User: The target is a helix-turn-helix (HTH) domain-containing protein from Pasteurellaceae, and the site is a mostly helical patch. The binder is a nanobody.

Target sequence: MDNLKPNAEIYHNPSREYISRLLTELQQHMSTSQIAKRLGVNRSTIYNYLREETDQRFTPCPYAVQFTLEVLLKSLKD

Starting nanobody: QVQLVESGGGSVQAGGSLRLSCAASGTTSRISIMGWFRQAPGKEREGVAALEVSGGRTYYADSVKGRFTVSLDNAKNTVYLQMNSLKPEDTALYYCAADDIPLFDGDDPEKYKYWGQGTQVTVSA

Modelled complex:
């Protein structure tokens, strides 16, 4: 993901596996509450990205949120 | 699909110790986190301690850090809470909780999918 321009048509991957990997890596540096604040969402919104697709509360992670997670993670790893 | 059964609650004088157990049964292979919450009368349920099953990360509320220890016996699918130096303010109904969302967040009851019925801990002055 280094120096890539954002493009939802190409890069959007809301899969539970991918989004949880981004979040787990971020959690080595920041709490779920801090991540939620940086994204401008509630913690429950983040949980909903990771629920089973059959759960009524499930929401696929939007690309804008995915991209913000990717940028946050890159900024921490230098 | 997962059932949680707590045990080990009771009454103890301040300064005493208790060990809580929570046995998980059912489709336990997907559980990512197990933990303990408590609720005193008139208060909201609060996170006490939690343990990441595969990674071993732990969470403790500030009010119990250094006094309580969470641990896991993988062979028995059982999480424990060792509670030392108990205080009257630790009096509460203690709940075991578990979840399968692959995100470590030990303090938020809204995250947890599975809950036990609770075991009472009473600490007298």
């Amino acid at each position: 993901m280094d120096n890539l321009k954002p493009n939802a048509e190409i890069y959007h991957n809301p899969s539970r596996e991918y989004i949880s990997r981004l979040l787990t890596e971020l959690q080595q540096h920041m709490s779920t509450s801090q991540i939620a604040k940086r994204l401008g969402v509630n913690r429950s919104t983040i949980y909903n990205y990771l629920r089973e697709e059959t759960d009524q509360r499930f929401t696929p992670c939007p690309y804008a949120v995915q991209f913000t997670l990717e940028v946050l993670l890159k900024s921490l790893k230098d | 699909q997962v059932q949680l059964v707590e045990s080990g609650g009771g009454s103890v004088q301040a300064g005493g110790s208790l060990r809580l157990s929570c046995a998980a049964s059912g489709t336990t292979s997907r559980i990512s986190i197990m933990g303990w919450f408590r609720q005193a009368p008139g208060k909201e349920r609060e996170g006490v301690a939690a343990l990441e099953v595969s990674g071993g990360r732990t969470y403790y509320a500030d009010s119990v850090k250094g006094r309580f220890t969470v641990s896991l016996d993988n062979a028995k699918n059982t999480v424990y809470l060792q509670m030392n130096s108990l205080k009257p303010e630790d009096t509460a109904l203690y709940y075991c909780a578990a979840d399968d969302i692959p995100l470590f967040d030990g303090d938020d009851p809204e995250k947890y999918k599975y809950w036990g019925q609770g075991t009472q801990v009473t600490v007298s002055a």

How do they meet?

Model: The nanobody uses its CDR3 loop. With each chain numbered sequentially, rather than by an antibody scheme, binder I101 and L103 rest against target Y47 and L50, while P102 lies on target R16 and S20. Binder D105, D107 and D108 form salt bridges with target R43. All structures here are predicted, and the binding outcomes are computed from them rather than measured.

User: What does I101Y/F104L/D105E do as a first step?

Model: This variant is predicted to bind more weakly, so the starting design remains the incumbent, the best so far. There, I101 touches target Y47, L50 and R51, the F104 backbone hydrogen-bonds to target Q27, and D105 engages target R43 and Y47. The variant cannot be placed reliably, leaving the responsible edit unknown.

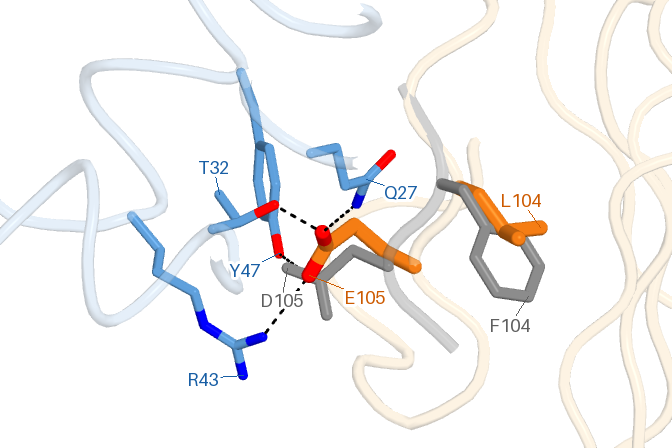
D105E and F104L near target Q27, T32, R43 and Y47, with old side chains gray, new ones orange and target residues blue. Dashes in these pictures mark polar contacts in a single prediction; a bond that most other predictions lack is treated as absent in the text.

User: How about I101V/D107E?

Model: Weaker binding is predicted, and both edits are dropped. Valine trims the side chain lying on target Y47, L50 and R51, while glutamate lengthens the acid paired with target R43. Either might disturb the fit, but no dependable pose shows how.

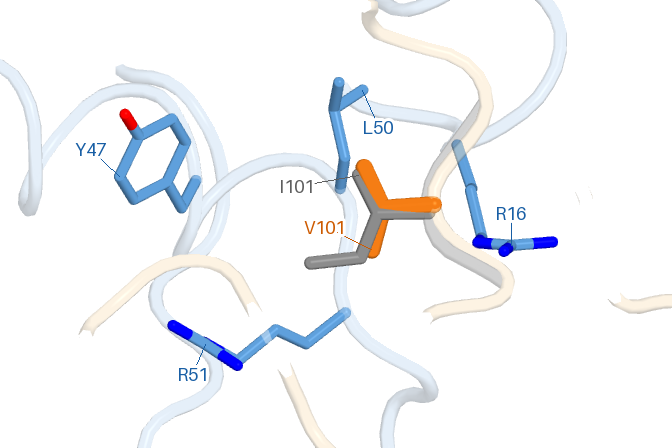
I101V beside target R16, Y47, L50 and R51.

User: What happens with R30K/F104N/K113D?

Model: It is predicted to bind more tightly and becomes the incumbent. Neither R30, in CDR1, nor K113, in CDR3, has a stable target partner beforehand. Now K30 pairs with target E52, and D113 forms salt bridges with target R51 and R57, despite the target's acidic D55 nearby. N104 keeps the backbone bond to target Q27, which binder D105 now also reaches. Better charge matching is a plausible cause, though this step isolates no edit.

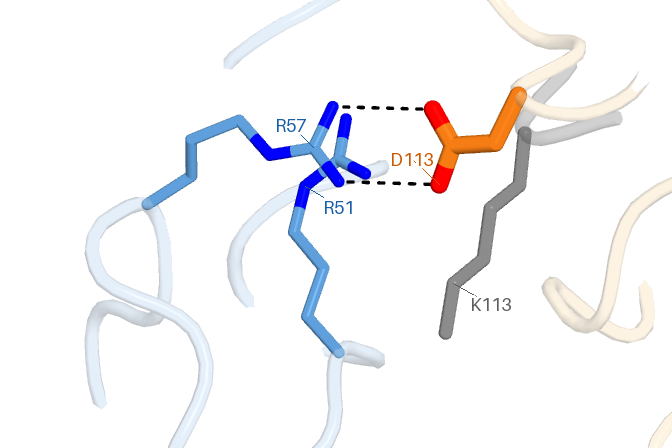
K113D with target R51 and R57.

User: And K111R on that design?

Model: The nanobody is predicted to bind more weakly, so K111 stays. Both side chains lean on target Y47, but with arginine, binder I101 loses target R51 and D105 loses its bond to target Q27. The broader guanidinium group may nudge the loop out of position.

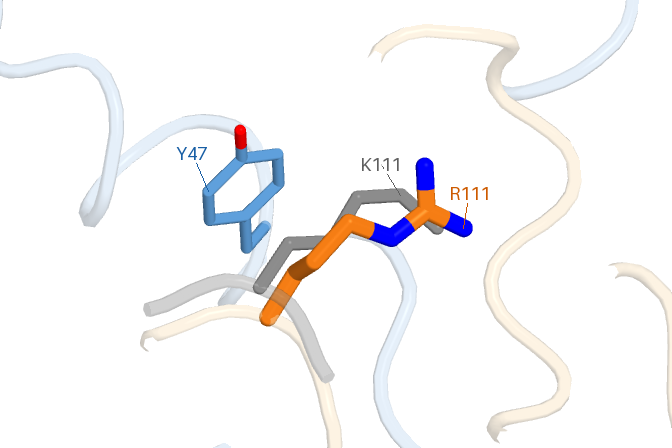
K111R next to target Y47.

User: What about D100E/K111R?

Model: This pair is also predicted to bind more weakly than the incumbent. E100 keeps the backbone bond to target R16 but loses aspartate's salt bridge to it, while remaining near the like-charged target E52. R111 still meets target Y47. Since K111R is unfavorable alone, the effect of D100E is unclear.

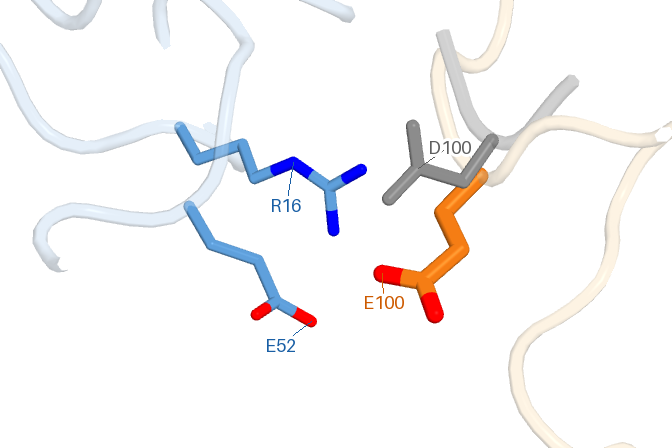
D100E with target R16 and E52.

User: How does N104F/D105S/D113K fare?

Model: Predicted binding is weaker, and the incumbent stands. S105 hydrogen-bonds to target R43 and Y47 but cannot reproduce aspartate's salt bridge to R43. K113 gives up target R51 and R57 and only grazes target D55. The F104 backbone bonds to target T32 as well as Q27, and binder L103 also gains T32, but the lost charge pairs probably outweigh these additions.

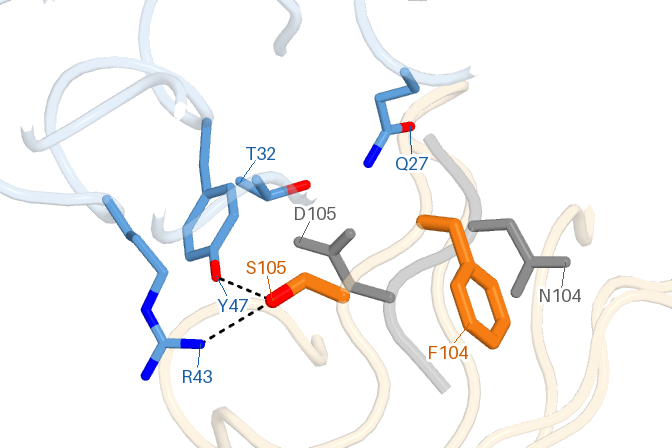
D105S and N104F among target Q27, T32, R43 and Y47.

User: What comes of P102L/K111R?

Model: The result is predicted to bind far more weakly and is set aside. In the incumbent, P102 sits against target L50 and K111 against target Y47. The drop exceeds that of K111R alone, but without a trustworthy pose, contacts cannot explain it.

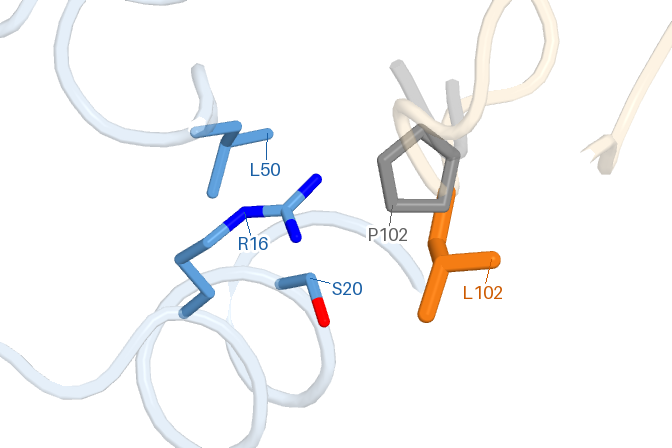
P102L near target R16, S20 and L50.

User: What does I101L do by itself?

Model: Much weaker binding is predicted, so I101 stays. Isoleucine fits against target Y47, L50 and R51, whereas the leucine variant has no reliable placement. The two residues share size and hydrophobicity but branch differently, which suggests that shape matters here.

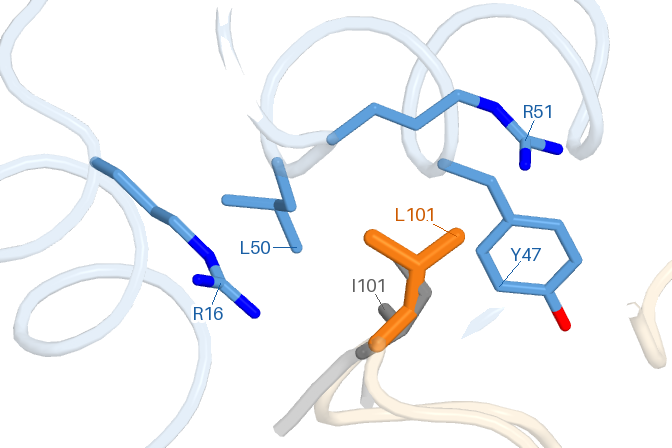
I101L alongside target R16, Y47, L50 and R51.

User: And D107F/K111Y?

Model: That design is predicted to bind far more weakly and is not kept. Aromatic rings replace both the acid paired with target R43 and the lysine lying on target Y47. Lost charge or added bulk could be responsible, but the modelled arrangement is too uncertain to say.

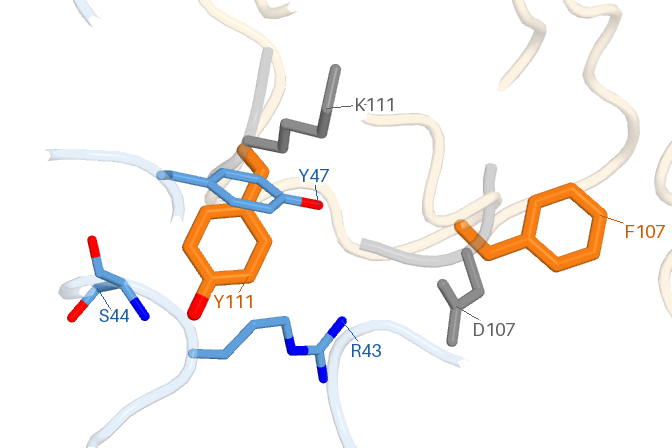
K111Y and D107F near target R43, S44 and Y47.

User: What if the rings are exchanged, as D107Y/K111F?

Model: Again the prediction is far weaker binding, with no credible pose and no change of incumbent. Tyrosine cannot supply D107's salt bridge to target R43 either. The edits remain paired, so the cost cannot be assigned to one position.

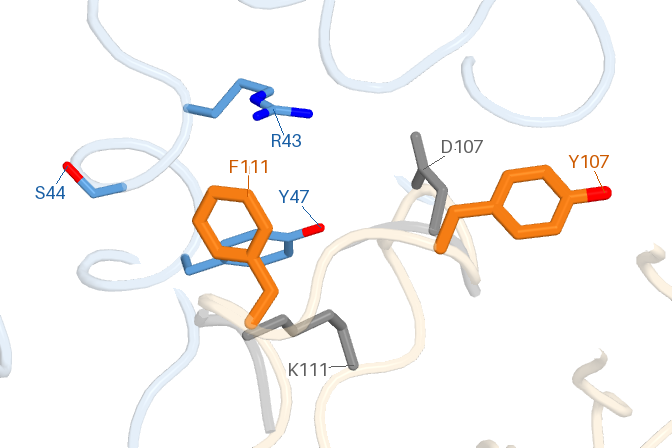
K111F and D107Y beside target R43, S44 and Y47.

User: How does I33V/N104F compare?

Model: It is predicted to bind more tightly, and both edits are carried forward. Position 33, in CDR1, has no lasting target contact with either side chain, and position 104 keeps its backbone bond to target Q27. The changes appear elsewhere: binder P102 settles against target R16 and S20, with a backbone bond to S20. Meanwhile, binder K30 and D100 lose their salt bridges, and I101 loses target R51. The loop may be reseating, but the contacts do not identify which edit helps.

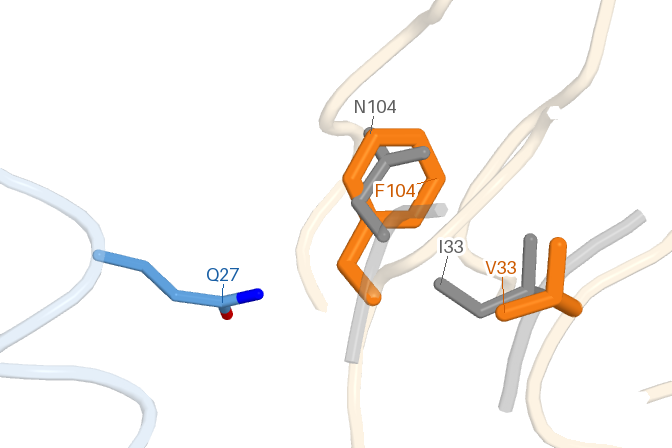
N104F and I33V, with target Q27.

User: What is the effect of D105S/K111A/D113K?

Model: Binding is expected to be far weaker, so none of these stays. S105 and A111 still touch target Y47, but target R43 loses its salt bridges to binder positions 105 and 107. K113 pairs with target D55 in place of R51 and R57, and binder P102 loses its bond to target S20. New packing, including binder E110 on target S44, apparently does not compensate.

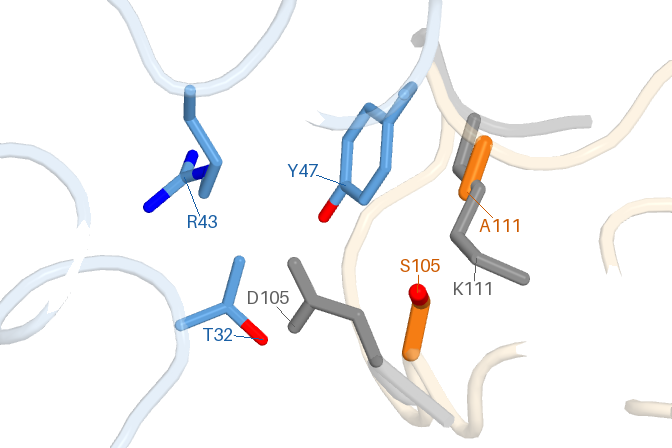
D105S and K111A with target T32, R43 and Y47.

User: And D113K alone?

Model: With this edit the nanobody is predicted to bind more weakly, so D113 remains. The salt bridges to target R51 and R57 give way to a glancing contact with target D55. Binder I101 regains target R51, while P102 loses its bond to target S20. This step isolates position 113 and suggests that an acid suits the neighboring arginines.

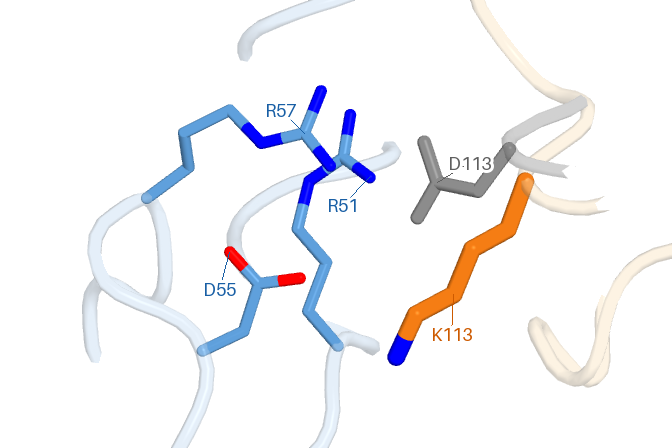
K113 replacing D113 near target R51, D55 and R57.

User: What about R57G/P102E/L103Y in the nanobody?

Model: It is predicted to bind much more weakly, leaving the incumbent in place. The binder's own R57, in CDR2, hydrogen-bonds to target Q27, and glycine loses that link. E102 keeps the backbone bond to target S20 but sheds proline's packing against target R16, S20 and L50. Y103 retains leucine's contacts and adds bonds to target Q27 and T32, yet binder D105 and D107 lose their salt bridges to target R43. The added hydrogen bonds may come at the expense of more useful contacts.

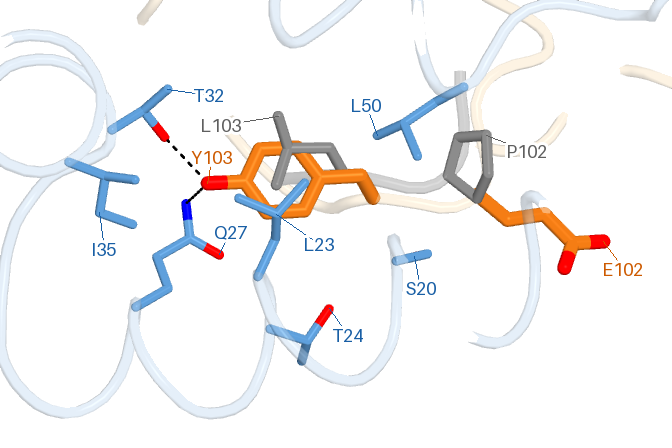
L103Y and P102E among target S20, L23, Q27, T32 and L50.

User: What does P102L do on this incumbent?

Model: Here it is predicted to bind more tightly, and L102 is carried forward. Leucine keeps the contact with target R16 and the backbone bond to S20, reaches target E17, and replaces packing on target L50 with a backbone-to-backbone hydrogen bond. Unlike proline, leucine has a backbone NH to donate, which may explain that bond. Binder I101 regains target R51, and D105 switches its hydrogen bond from target Y47 to T32. The earlier variant with P102L also carries K111R and lacks I33V/N104F, so the benefit seems to depend on context.

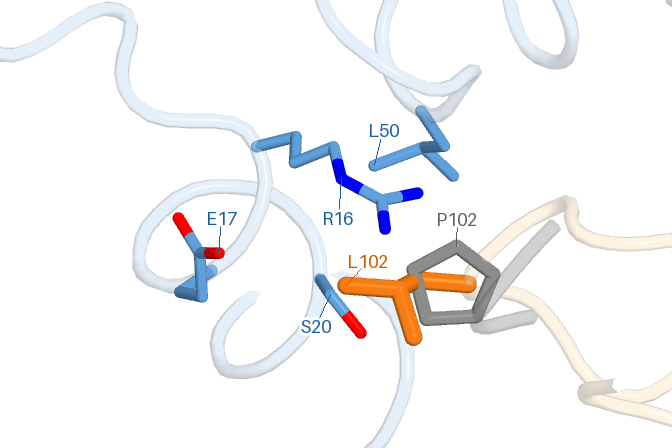
P102L with target R16, E17, S20 and L50.

User: How does D105A turn out?

Model: Far weaker binding is predicted, and D105 stays. Aspartate bonds to target T32 and pairs with target R43, whereas alanine merely brushes target T32 and Y47. Binder D107 also loses R43, although binder E110 picks it up, and binder R57 loses target Q27. D105 therefore appears to organize the surrounding polar contacts.

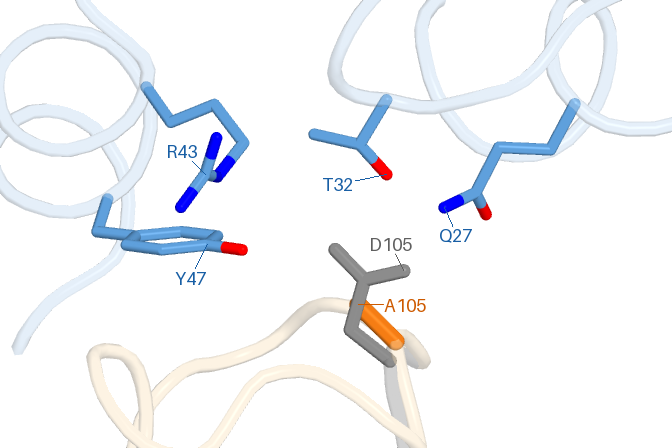
D105A beside target Q27, T32, R43 and Y47.

User: And L102F?

Model: This variant is predicted to bind far more weakly, so leucine is retained. F102 keeps target R16 and the backbone bond to S20, but loses target E17 and the backbone bond with L50. Binder D105 regains its bond to target Y47. Phenylalanine also has a backbone NH, so its rigid ring probably fits less well.

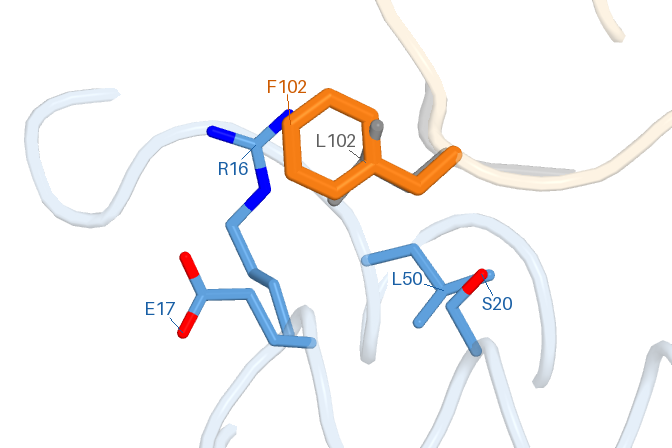
L102F near target R16, E17, S20 and L50.

User: Which design is best overall?

Model: The incumbent carrying R30K/I33V/P102L/K113D, with position 104 back to phenylalanine. It is predicted to bind far more tightly than the start, and its interface is modelled with confidence.

Final nanobody: QVQLVESGGGSVQAGGSLRLSCAASGTTSKISVMGWFRQAPGKEREGVAALEVSGGRTYYADSVKGRFTVSLDNAKNTVYLQMNSLKPEDTALYYCAADDILLFDGDDPEKYDYWGQGTQVTVSA

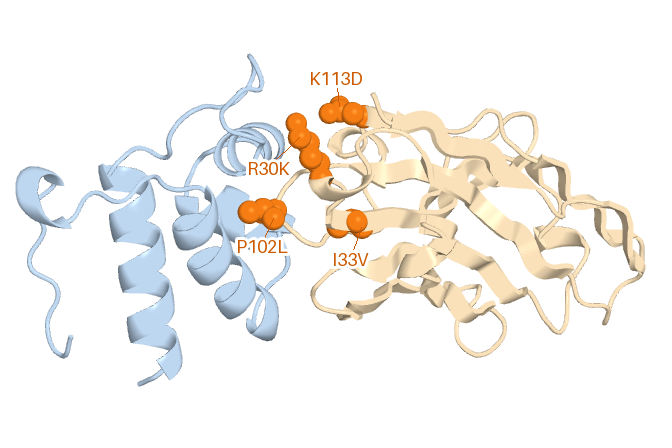
The whole final complex, with the target pale blue, the binder pale orange and side chains that differ from the start as orange spheres.

User: What does this target want from a binder?

Model: The predictions favor a CDR3 with a hydrophobic stretch flanked by acids. Binder I101 and L103 cover target Y47 and L50, with isoleucine preferred at 101. Leucine at 102 suits target R16 and E17 in the final sequence context, and the backbones of D100 and F104 bond to target R16 and Q27, respectively. Binder D105, D107 and D108 surround target R43, D113 pairs with target R51 and R57, and K111 lies on target Y47.

Single edits argue against removing the acid at 105, reversing the charge at 113, or using leucine at 101, phenylalanine at 102 or arginine at 111. Aromatic rings at 107 and 111 are disfavored together. Overall, the predictions favor aspartates facing the target's arginines and closely fitting aliphatic side chains against its helices.